The binder covered a two-part surface on its target, an OsmC family peroxiredoxin from Bacteroidota: the exposed edge of a β-strand and, beside it, a largely nonpolar patch formed by strands and helices. The structures and binding outcomes described here were all computed, and none was measured.

The target sequence was: MNSHAGCFSMFLSALISEMGMKPDTISTTASVHLTRDEKGPVISKINLNCEVRCKGLSDEMFKELSVEAKEKCPVSRLVSSADIKLNARLISS

The starting 69-residue minibinder was: SEFREIAEEVEEQMEEYKEILESGPDEIEFTPPSGDDPEGFMRFWLEILALIAVVNGNPEAFREVVEAL

Computed backbone of the complex, before any changes:
Amino acid sequence: MNSHAGCFSMFLSALISEMGMKPDTISTTASVHLTRDEKGPVISKINLNCEVRCKGLSDEMFKELSVEAKEKCPVSRLVSSADIKLNARLISS
Amino acid sequence: SEFREIAEEVEEQMEEYKEILESGPDEIEFTPPSGDDPEGFMRFWLEILALIAVVNGNPEAFREVVEAL
């Protein structure tokens, strides 16, 4: 599986597929919060809200996969000091 | 490839991001497309990456990340 698609949602979908499951939907929204200092705009926080519908996926495994996806997401590699908040939910049906 | 074509389009949008940031917004929201739209999800994430690169003053970092993917 080629994870370099660069998308949190696609990376999470690939991880779920490696577990032998097929997600029905993965929905992600993002808000980039900005503050300013003397040098200009600064990213202070990135909120990721993610909802997944996938039968057979446990809450515990979902949480583990979501953390892995967040850590490997290209967004995380570009942001050196911003706080990335992941709000991930598993929708059982 | 579709991914690279989408990334090139987003890279061209970086000048628009610079103009938006000059107006001083407190928040920029990105909403993915509804439904099953893999290309739309690629664009959604690439737009976020491009904004981060512009805010950090390093637009070349966007290209480097895209090429690593």

A short binder strand paired with the backbone of target Ala30 to Leu34, while the binder's second helix lay against target residues including Ile43, Val75 and Leu78. Each step made several substitutions in the incumbent, the best binder so far, and these were carried forward only if predicted binding improved.

The first step changed Phe41 to His and Trp45 to Tyr in the second helix. Phe41 had grazed target Cys7, Ser9 and Ile26, while Trp45 had rested on target Cys7, Phe8, Leu48, Cys73 and Val75. The pair was predicted to render the binder more potent at binding, and was kept. His41 made only light contact, and Tyr45 lay against target Gly6, Cys7 and Val75. Smaller, more polar rings may have fitted better, although the narrower contacts did not explain the gain.

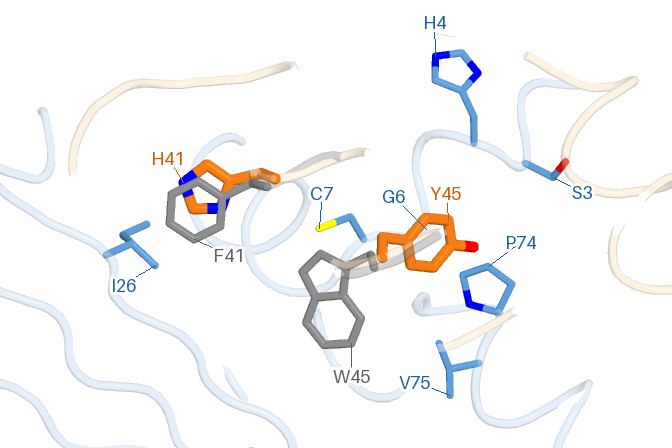
Trp45 to Tyr and Phe41 to His, with old side chains gray, new ones orange and target residues, including Gly6, Cys7, Ile26 and Val75, blue. In every panel, a dashed line is a polar contact in that particular model; the description keeps to bonds found in a majority of the models.

The second step changed Pro25 to Leu, Ile28 to Leu, Glu29 to Pro and Asn56 to Ser. Ile28, in the strand, had paired with target Val32 and leaned on Leu34; the others had made marginal contacts. The variant was predicted to bind far less strongly than the incumbent, and had no reliable pose. Proline, which lacks an amide hydrogen and restricts the backbone, may have distorted the strand.

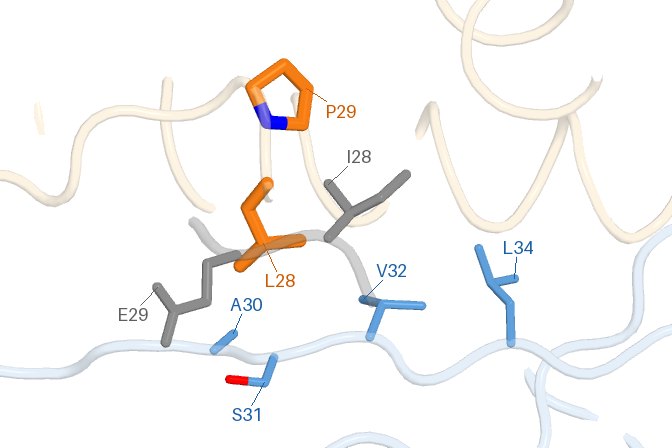
Ile28 to Leu and Glu29 to Pro, laid onto the earlier pose beside target Ala30, Ser31, Val32 and Leu34.

The third step changed Glu8 to Ala, Glu29 to Gln and Gly35 to Pro. Only Glu29 had reached the target, brushing Ala30 and Ser31. This binder outbound the incumbent in the model and replaced it. Gln29 kept the light contact, Pro35 approached target Thr25 to Ser27, and binder His41 gained a hydrogen bond to target Ser9. Proline may have steadied the loop, though its effect was not isolated.

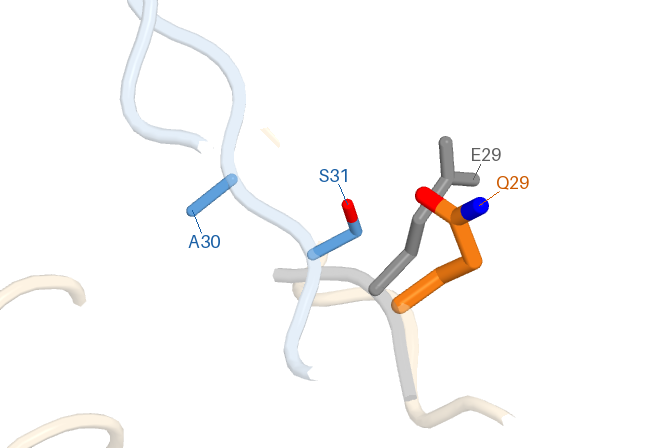
Glu29 to Gln beside target Ala30 and Ser31.

The fourth step changed Leu21 to Asn, Ile52 to Thr, Ala61 to Leu and Leu69 to Gly. On the target, Leu21 had touched Pro41; Ile52 had covered Ile43, Ile46, Leu78 and Val79; Ala61 had grazed Leu78; and Leu69 had met Gly6 and Pro74. With these swapped in, the design ended up a far weaker predicted binder. It could not be placed confidently, plausibly because three nonpolar contact residues had become polar or small.

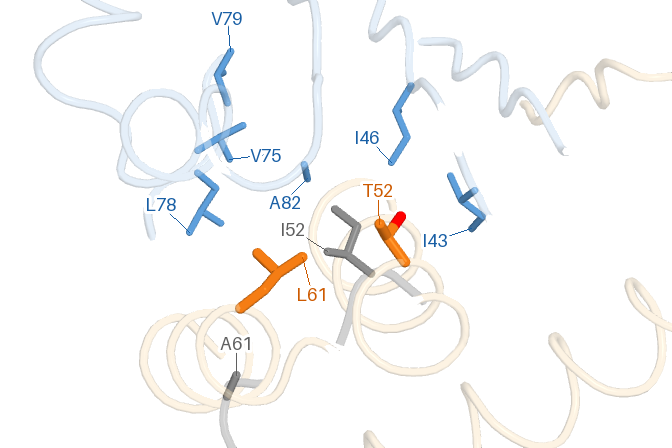
Ile52 to Thr and Ala61 to Leu near target Ile43, Ile46, Leu78 and Val79.

The fifth step changed Leu21 to Lys, Glu27 to Arg, Gln29 to Ala and Ile48 to Arg. Leu21 had touched target Pro41, and the others had lain along the target strand, with Ile48 against its Ala30. Per the model, binding moved sharply downward. No dependable complex emerged, perhaps because charges at the formerly nonpolar positions 21 and 48 were costly to bury.

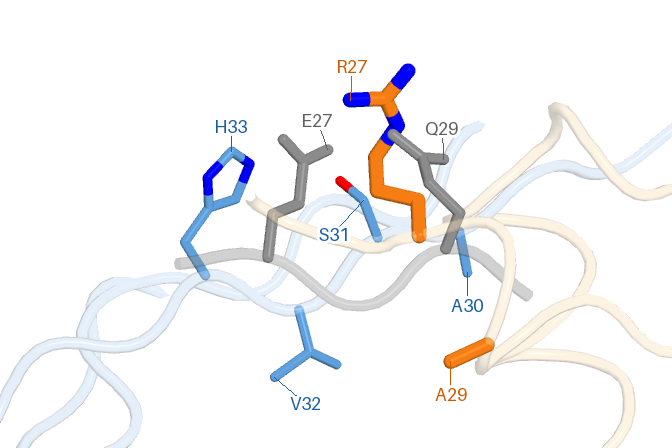
Glu27 to Arg and Gln29 to Ala, laid onto the earlier pose along target Ala30 to His33.

The sixth step changed Pro25 to Ile, His41 to Trp and Ile52 to Met. Pro25 had skimmed target Leu34 and Arg36, His41 had engaged target Ser9 and Met10, and Ile52 had occupied the aliphatic cluster around target Ile43. The set was expected to render the binder far less potent at binding. Its placement was uncertain; tryptophan may have been too bulky, or flexible methionine a poor replacement for branched isoleucine.

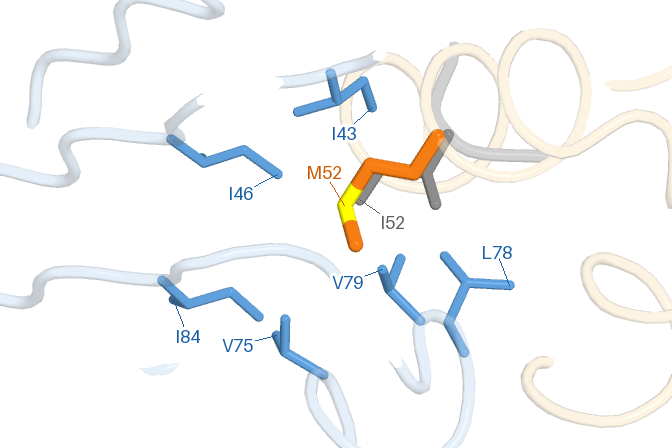
Ile52 to Met among target Ile43, Ile46, Leu78 and Val79.

The seventh step changed Asp26 to Met, His41 to Asn, Tyr45 to Val and Ile48 to Trp. Their respective target partners had been the Leu34 backbone, Ser9 and Met10, Cys7, and Ala30. The variant bound far less strongly than the incumbent in the model, without a settled pose. Removing two rings and adding a larger one elsewhere probably spoiled the shape of the second helix's binding face.

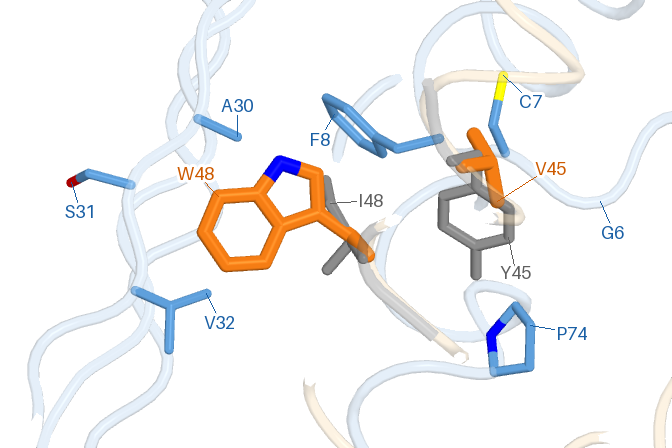
Ile48 to Trp and Tyr45 to Val, laid onto the earlier pose near target Cys7, Ala30, Val32 and Pro74.

The eighth step changed Asp26 to Glu, Asp36 to Asn, Asn56 to Gln and Val65 to Glu. Asp26 and Asn56 had hydrogen-bonded to the target backbone at Leu34 and Leu78, Asp36 had lacked a steady partner, and Val65 had touched target Pro74 and Leu78. This binder was predicted to outbind the incumbent and succeeded it. Both hydrogen bonds survived, Asn36 brushed target Asp24 and Thr25, and Glu65, in the third helix, formed a salt bridge with target Arg77. That charge pairing may have contributed.

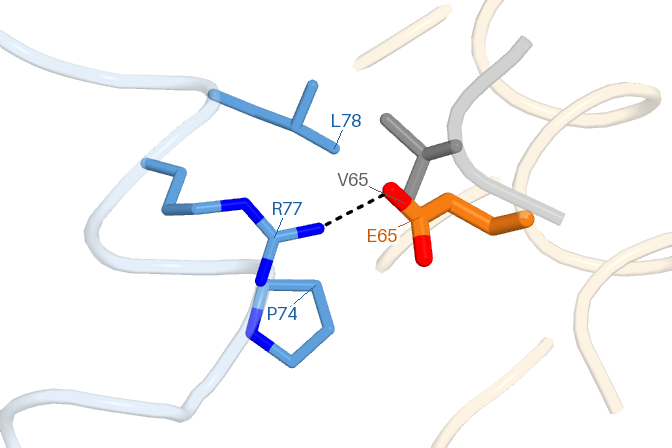
Val65 to Glu beside target Pro74, Arg77 and Leu78.

The ninth step changed Ile28 to Phe, Phe30 to Val, His41 to Leu and Met42 to Trp. The first two had paired with the target strand and covered its Leu34, Ala30 and Val32; the others had touched target Met10. The swaps left a much weaker predicted binder. Strand pairing persisted, but Phe28 lost target Leu34, Val30 lost target Val32, and Leu41 could not keep histidine's hydrogen bond to the target Ile26 backbone. Pairing apparently needed support from well-fitted side chains.

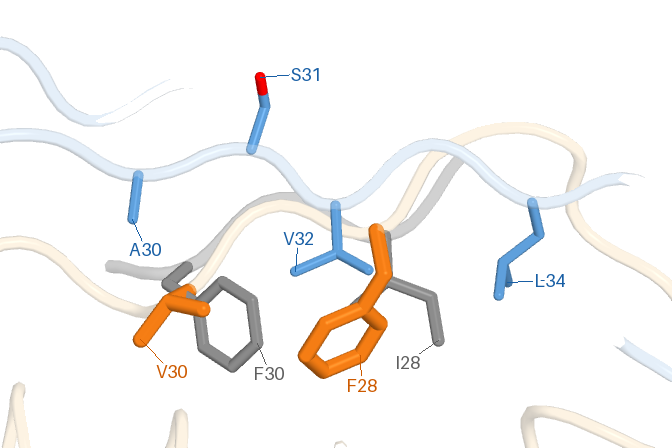
Phe30 to Val and Ile28 to Phe opposite target Ala30, Val32 and Leu34.

The tenth step changed Glu27 to Arg, Ile28 to Leu, Tyr45 to His and Ile52 to Leu. The first two had lain on target Ser31, His33 and Leu34, Tyr45 on target Gly6, Cys7 and Pro74, and Ile52 in the aliphatic cluster. Modelled binding fell far below the incumbent's. With no trustworthy pose the cause was unclear, though altered branching at 28 and 52 was a candidate.

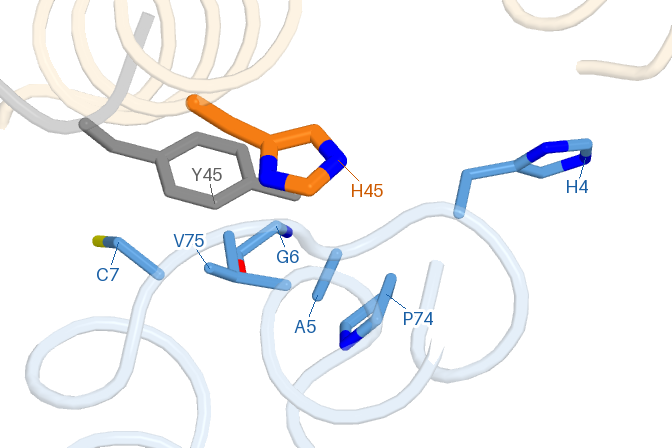
Tyr45 to His near target Gly6, Cys7 and Pro74.

The eleventh step changed Glu27 to Met, Pro32 to Gly, Phe44 to Met and Leu69 to Val. The first three had lined the target strand between Thr28 and His33, and Leu69 had made a backbone hydrogen bond to target Asn2. The set was predicted to render the binder less potent at binding. Both methionines kept the old partners and Gly32 paired with target Thr28, but binder Ile52 lost target Ile46. A looser loop or the missing aromatic ring may have outweighed the new backbone bond.

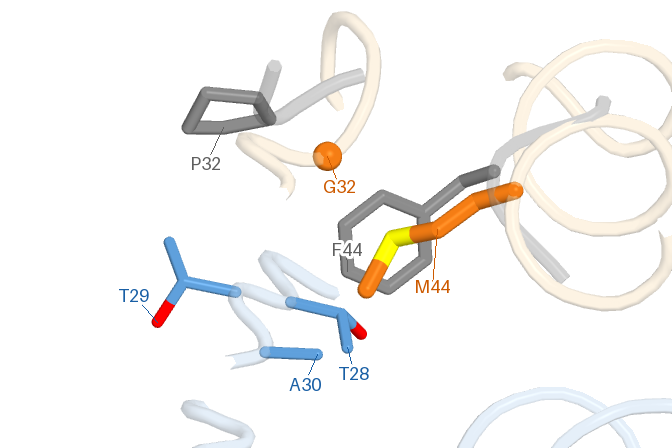
Phe44 to Met and Pro32 to Gly beside target Thr28, Thr29 and Ala30.

The twelfth step changed Glu27 to Val, Ile28 to Met, Thr31 to Arg and Leu49 to Val. Glu27 had touched target Ser31 and His33, Ile28 target Val32 and Leu34, and Thr31 nothing steadily; Leu49 had grazed target Val75 and Leu78. The variant was computed to bind more strongly and became the incumbent. Val27 retained target His33, Met28 kept isoleucine's contacts, Arg31 stayed free, and Val49 and Ile52 settled against target Leu78. Closer helix packing and valine's preference for strands may have offset a lost backbone bond between binder Phe30 and target Ala30.

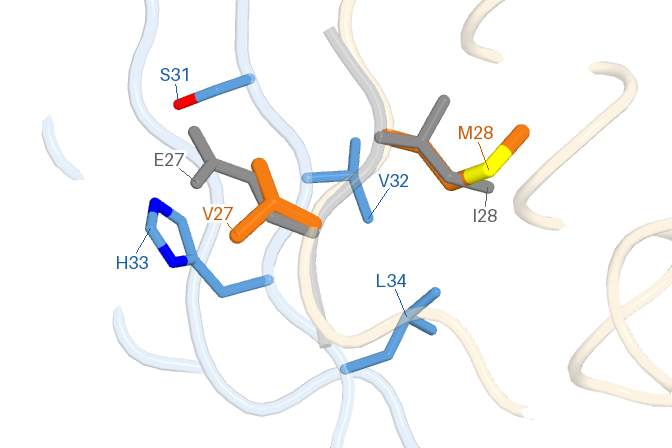
Ile28 to Met and Glu27 to Val along target Ser31 to Leu34.

The thirteenth step changed Met28 to Ile, Tyr45 to Phe and Ala61 to Leu. Met28 had engaged target Val32 and Leu34, Tyr45 had covered target Gly6, Cys7 and Pro74, and Ala61 had stood clear. This binder roughly matched the incumbent in the prediction and was not adopted. Ile28 and Phe45 kept the same partners, and Leu61 reached target Leu78. Unless opposing effects cancelled, the tyrosine hydroxyl mattered little.

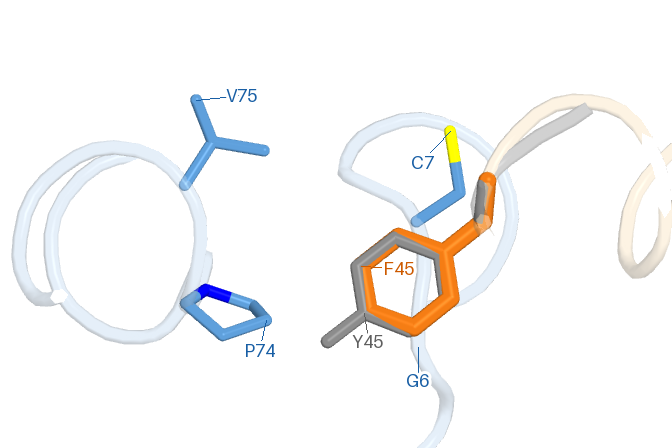
Tyr45 to Phe beside target Gly6, Cys7, Pro74 and Val75.

The fourteenth step changed Val27 to Leu, Phe30 to Tyr and Leu69 to Phe. On the target, Val27 had touched His33, Phe30 had covered Ala30 and Val32, and Leu69 had skimmed Gly6. With these swapped in, the design ended up far weaker in predicted binding. Tyr30 paired with target Ala30 and Phe69 met target His4 and Gly6, but binder Pro32, Pro33 and Pro35 lost their packing. Accommodating the added hydroxyl may have displaced that loop.

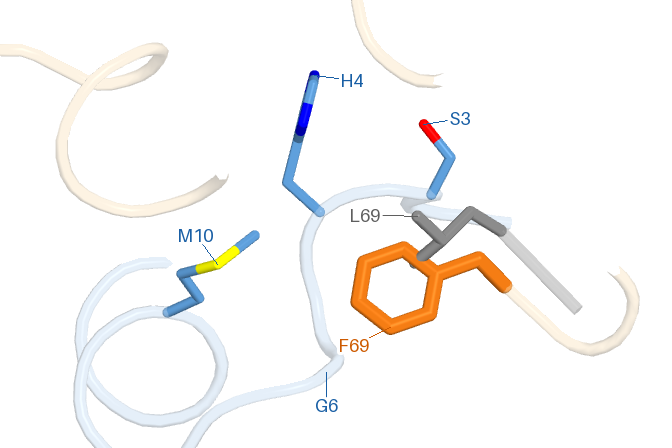
Leu69 to Phe near target Ser3, His4, Gly6 and Met10.

The fifteenth step changed Ile52 to Leu and Leu69 to Asn. Ile52 had contacted target Ile43, Ile46, Leu78 and Val79, whereas Leu69 had scarcely reached target Gly6. Per the model, binding moved steeply downward. Leu52 missed target Ile46, and Asn69 only brushed target His4 and Ala5. The cluster seemed sensitive to shape as well as hydrophobicity, although the terminal substitution could have shared the blame.

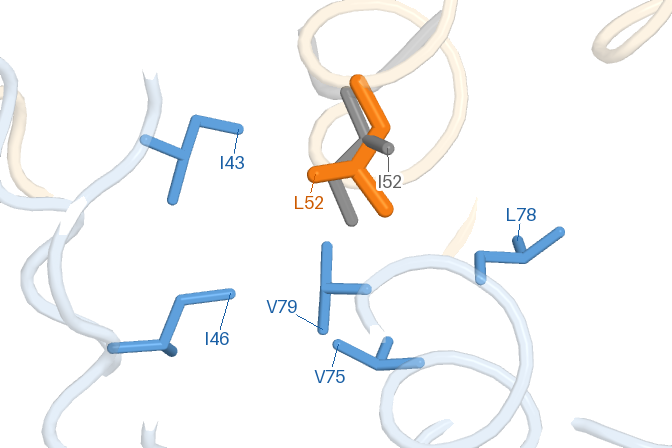
Ile52 to Leu among target Ile43, Ile46, Leu78 and Val79.

The sixteenth step changed Met28 to Phe, Leu51 to Met, Val55 to Ile and Glu65 to Asn. Their side chains had rested, respectively, on target Leu34, Val32, Pro41 to Ile43, and Leu78. The set was expected to render the binder much less potent at binding. No convincing pose was found; longer or larger side chains may have crowded neighbouring sites.

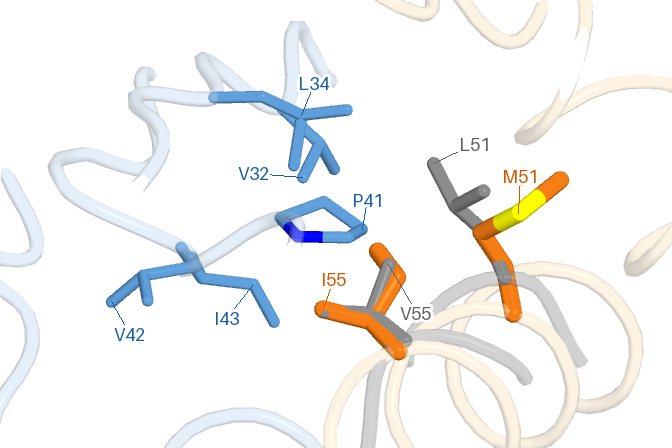
Val55 to Ile and Leu51 to Met near target Val32, Leu34 and Pro41 to Ile43.

The seventeenth step changed Met28 to Ala, Pro33 to Val and Val49 to Gln, at positions that had touched target Leu34, Thr28 and Leu78. The variant was predicted to bind far less strongly than the incumbent, and its position was unresolved. Alanine was probably too short to cover target Leu34, and glutamine may have been too polar for target Leu78.

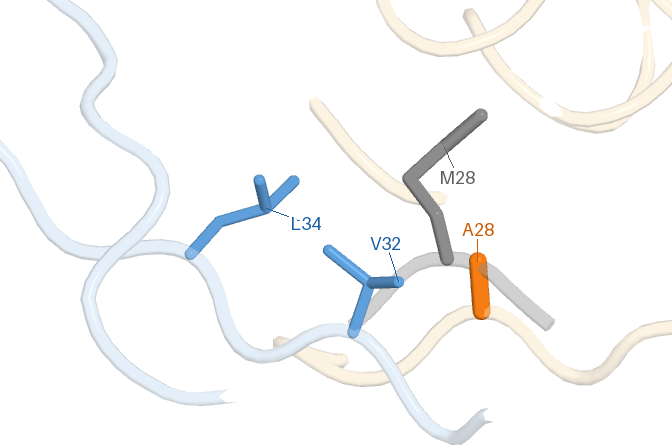
Met28 to Ala opposite target Val32 and Leu34.

The eighteenth step changed Ile52 to Lys, Glu65 to Met and Leu69 to Phe. Ile52 had filled the aliphatic cluster, Glu65 had touched target Leu78, and Leu69 had grazed target Gly6. This binder greatly underperformed the incumbent in the model. Met65 kept its partner and Phe69 met target Pro74 and Val75. Lys52 gained a hydrogen bond to target Ser81 and a salt bridge with Asp83, but these apparently could not repay its lost packing against target Ile46, Leu78 and Val79.

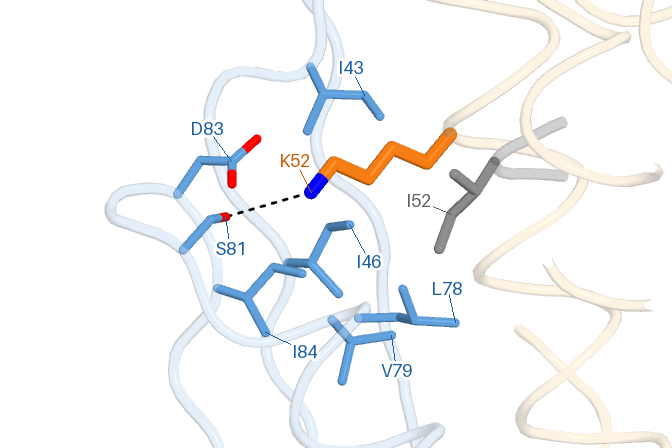
Ile52 to Lys with target Ile43, Ile46, Ser81 and Asp83.

The best design overall came from the twelfth step and was predicted to bind far better than the start. It carried the substitutions of the first, third, eighth and twelfth steps: SEFREIAAEVEEQMEEYKEILESGPEVMQFRPPSPNDPEGHMRFYLEIVALIAVVQGNPEAFREEVEAL

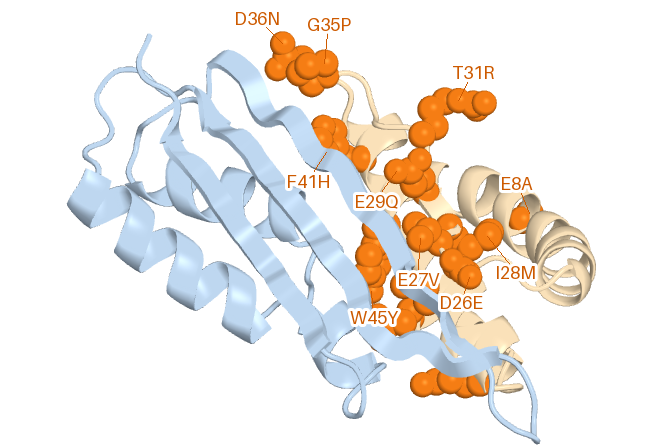
The final complex, with the target pale blue, the binder pale orange and side chains that differ from the start as orange spheres.

The predictions favored a binder that paired with the target's strand edge and covered the adjacent nonpolar surface. Binder positions 26 and 28 supplied backbone bonds to target Leu34 and Val32, supported by Met or Ile at 28, Phe at 30 and 44, Leu at 21 and a proline-rich loop. On the second helix, they favored Ile52 in the aliphatic cluster, flanked by Val49, Leu51 and Val55, with His41 near target Ser9, Tyr or Phe at 45 over target Gly6 and Cys7, and an amide at 56 for the target Leu78 backbone.

Because substitutions came in groups, the things to avoid remained inferences: proline within the strand, Ala, Leu or Phe at 28, polar or charged groups at nonpolar contacts, and replacement of His41 or Ile52. Every variant that gave up Ile52 suffered a large predicted loss, even when it gained polar contacts in exchange.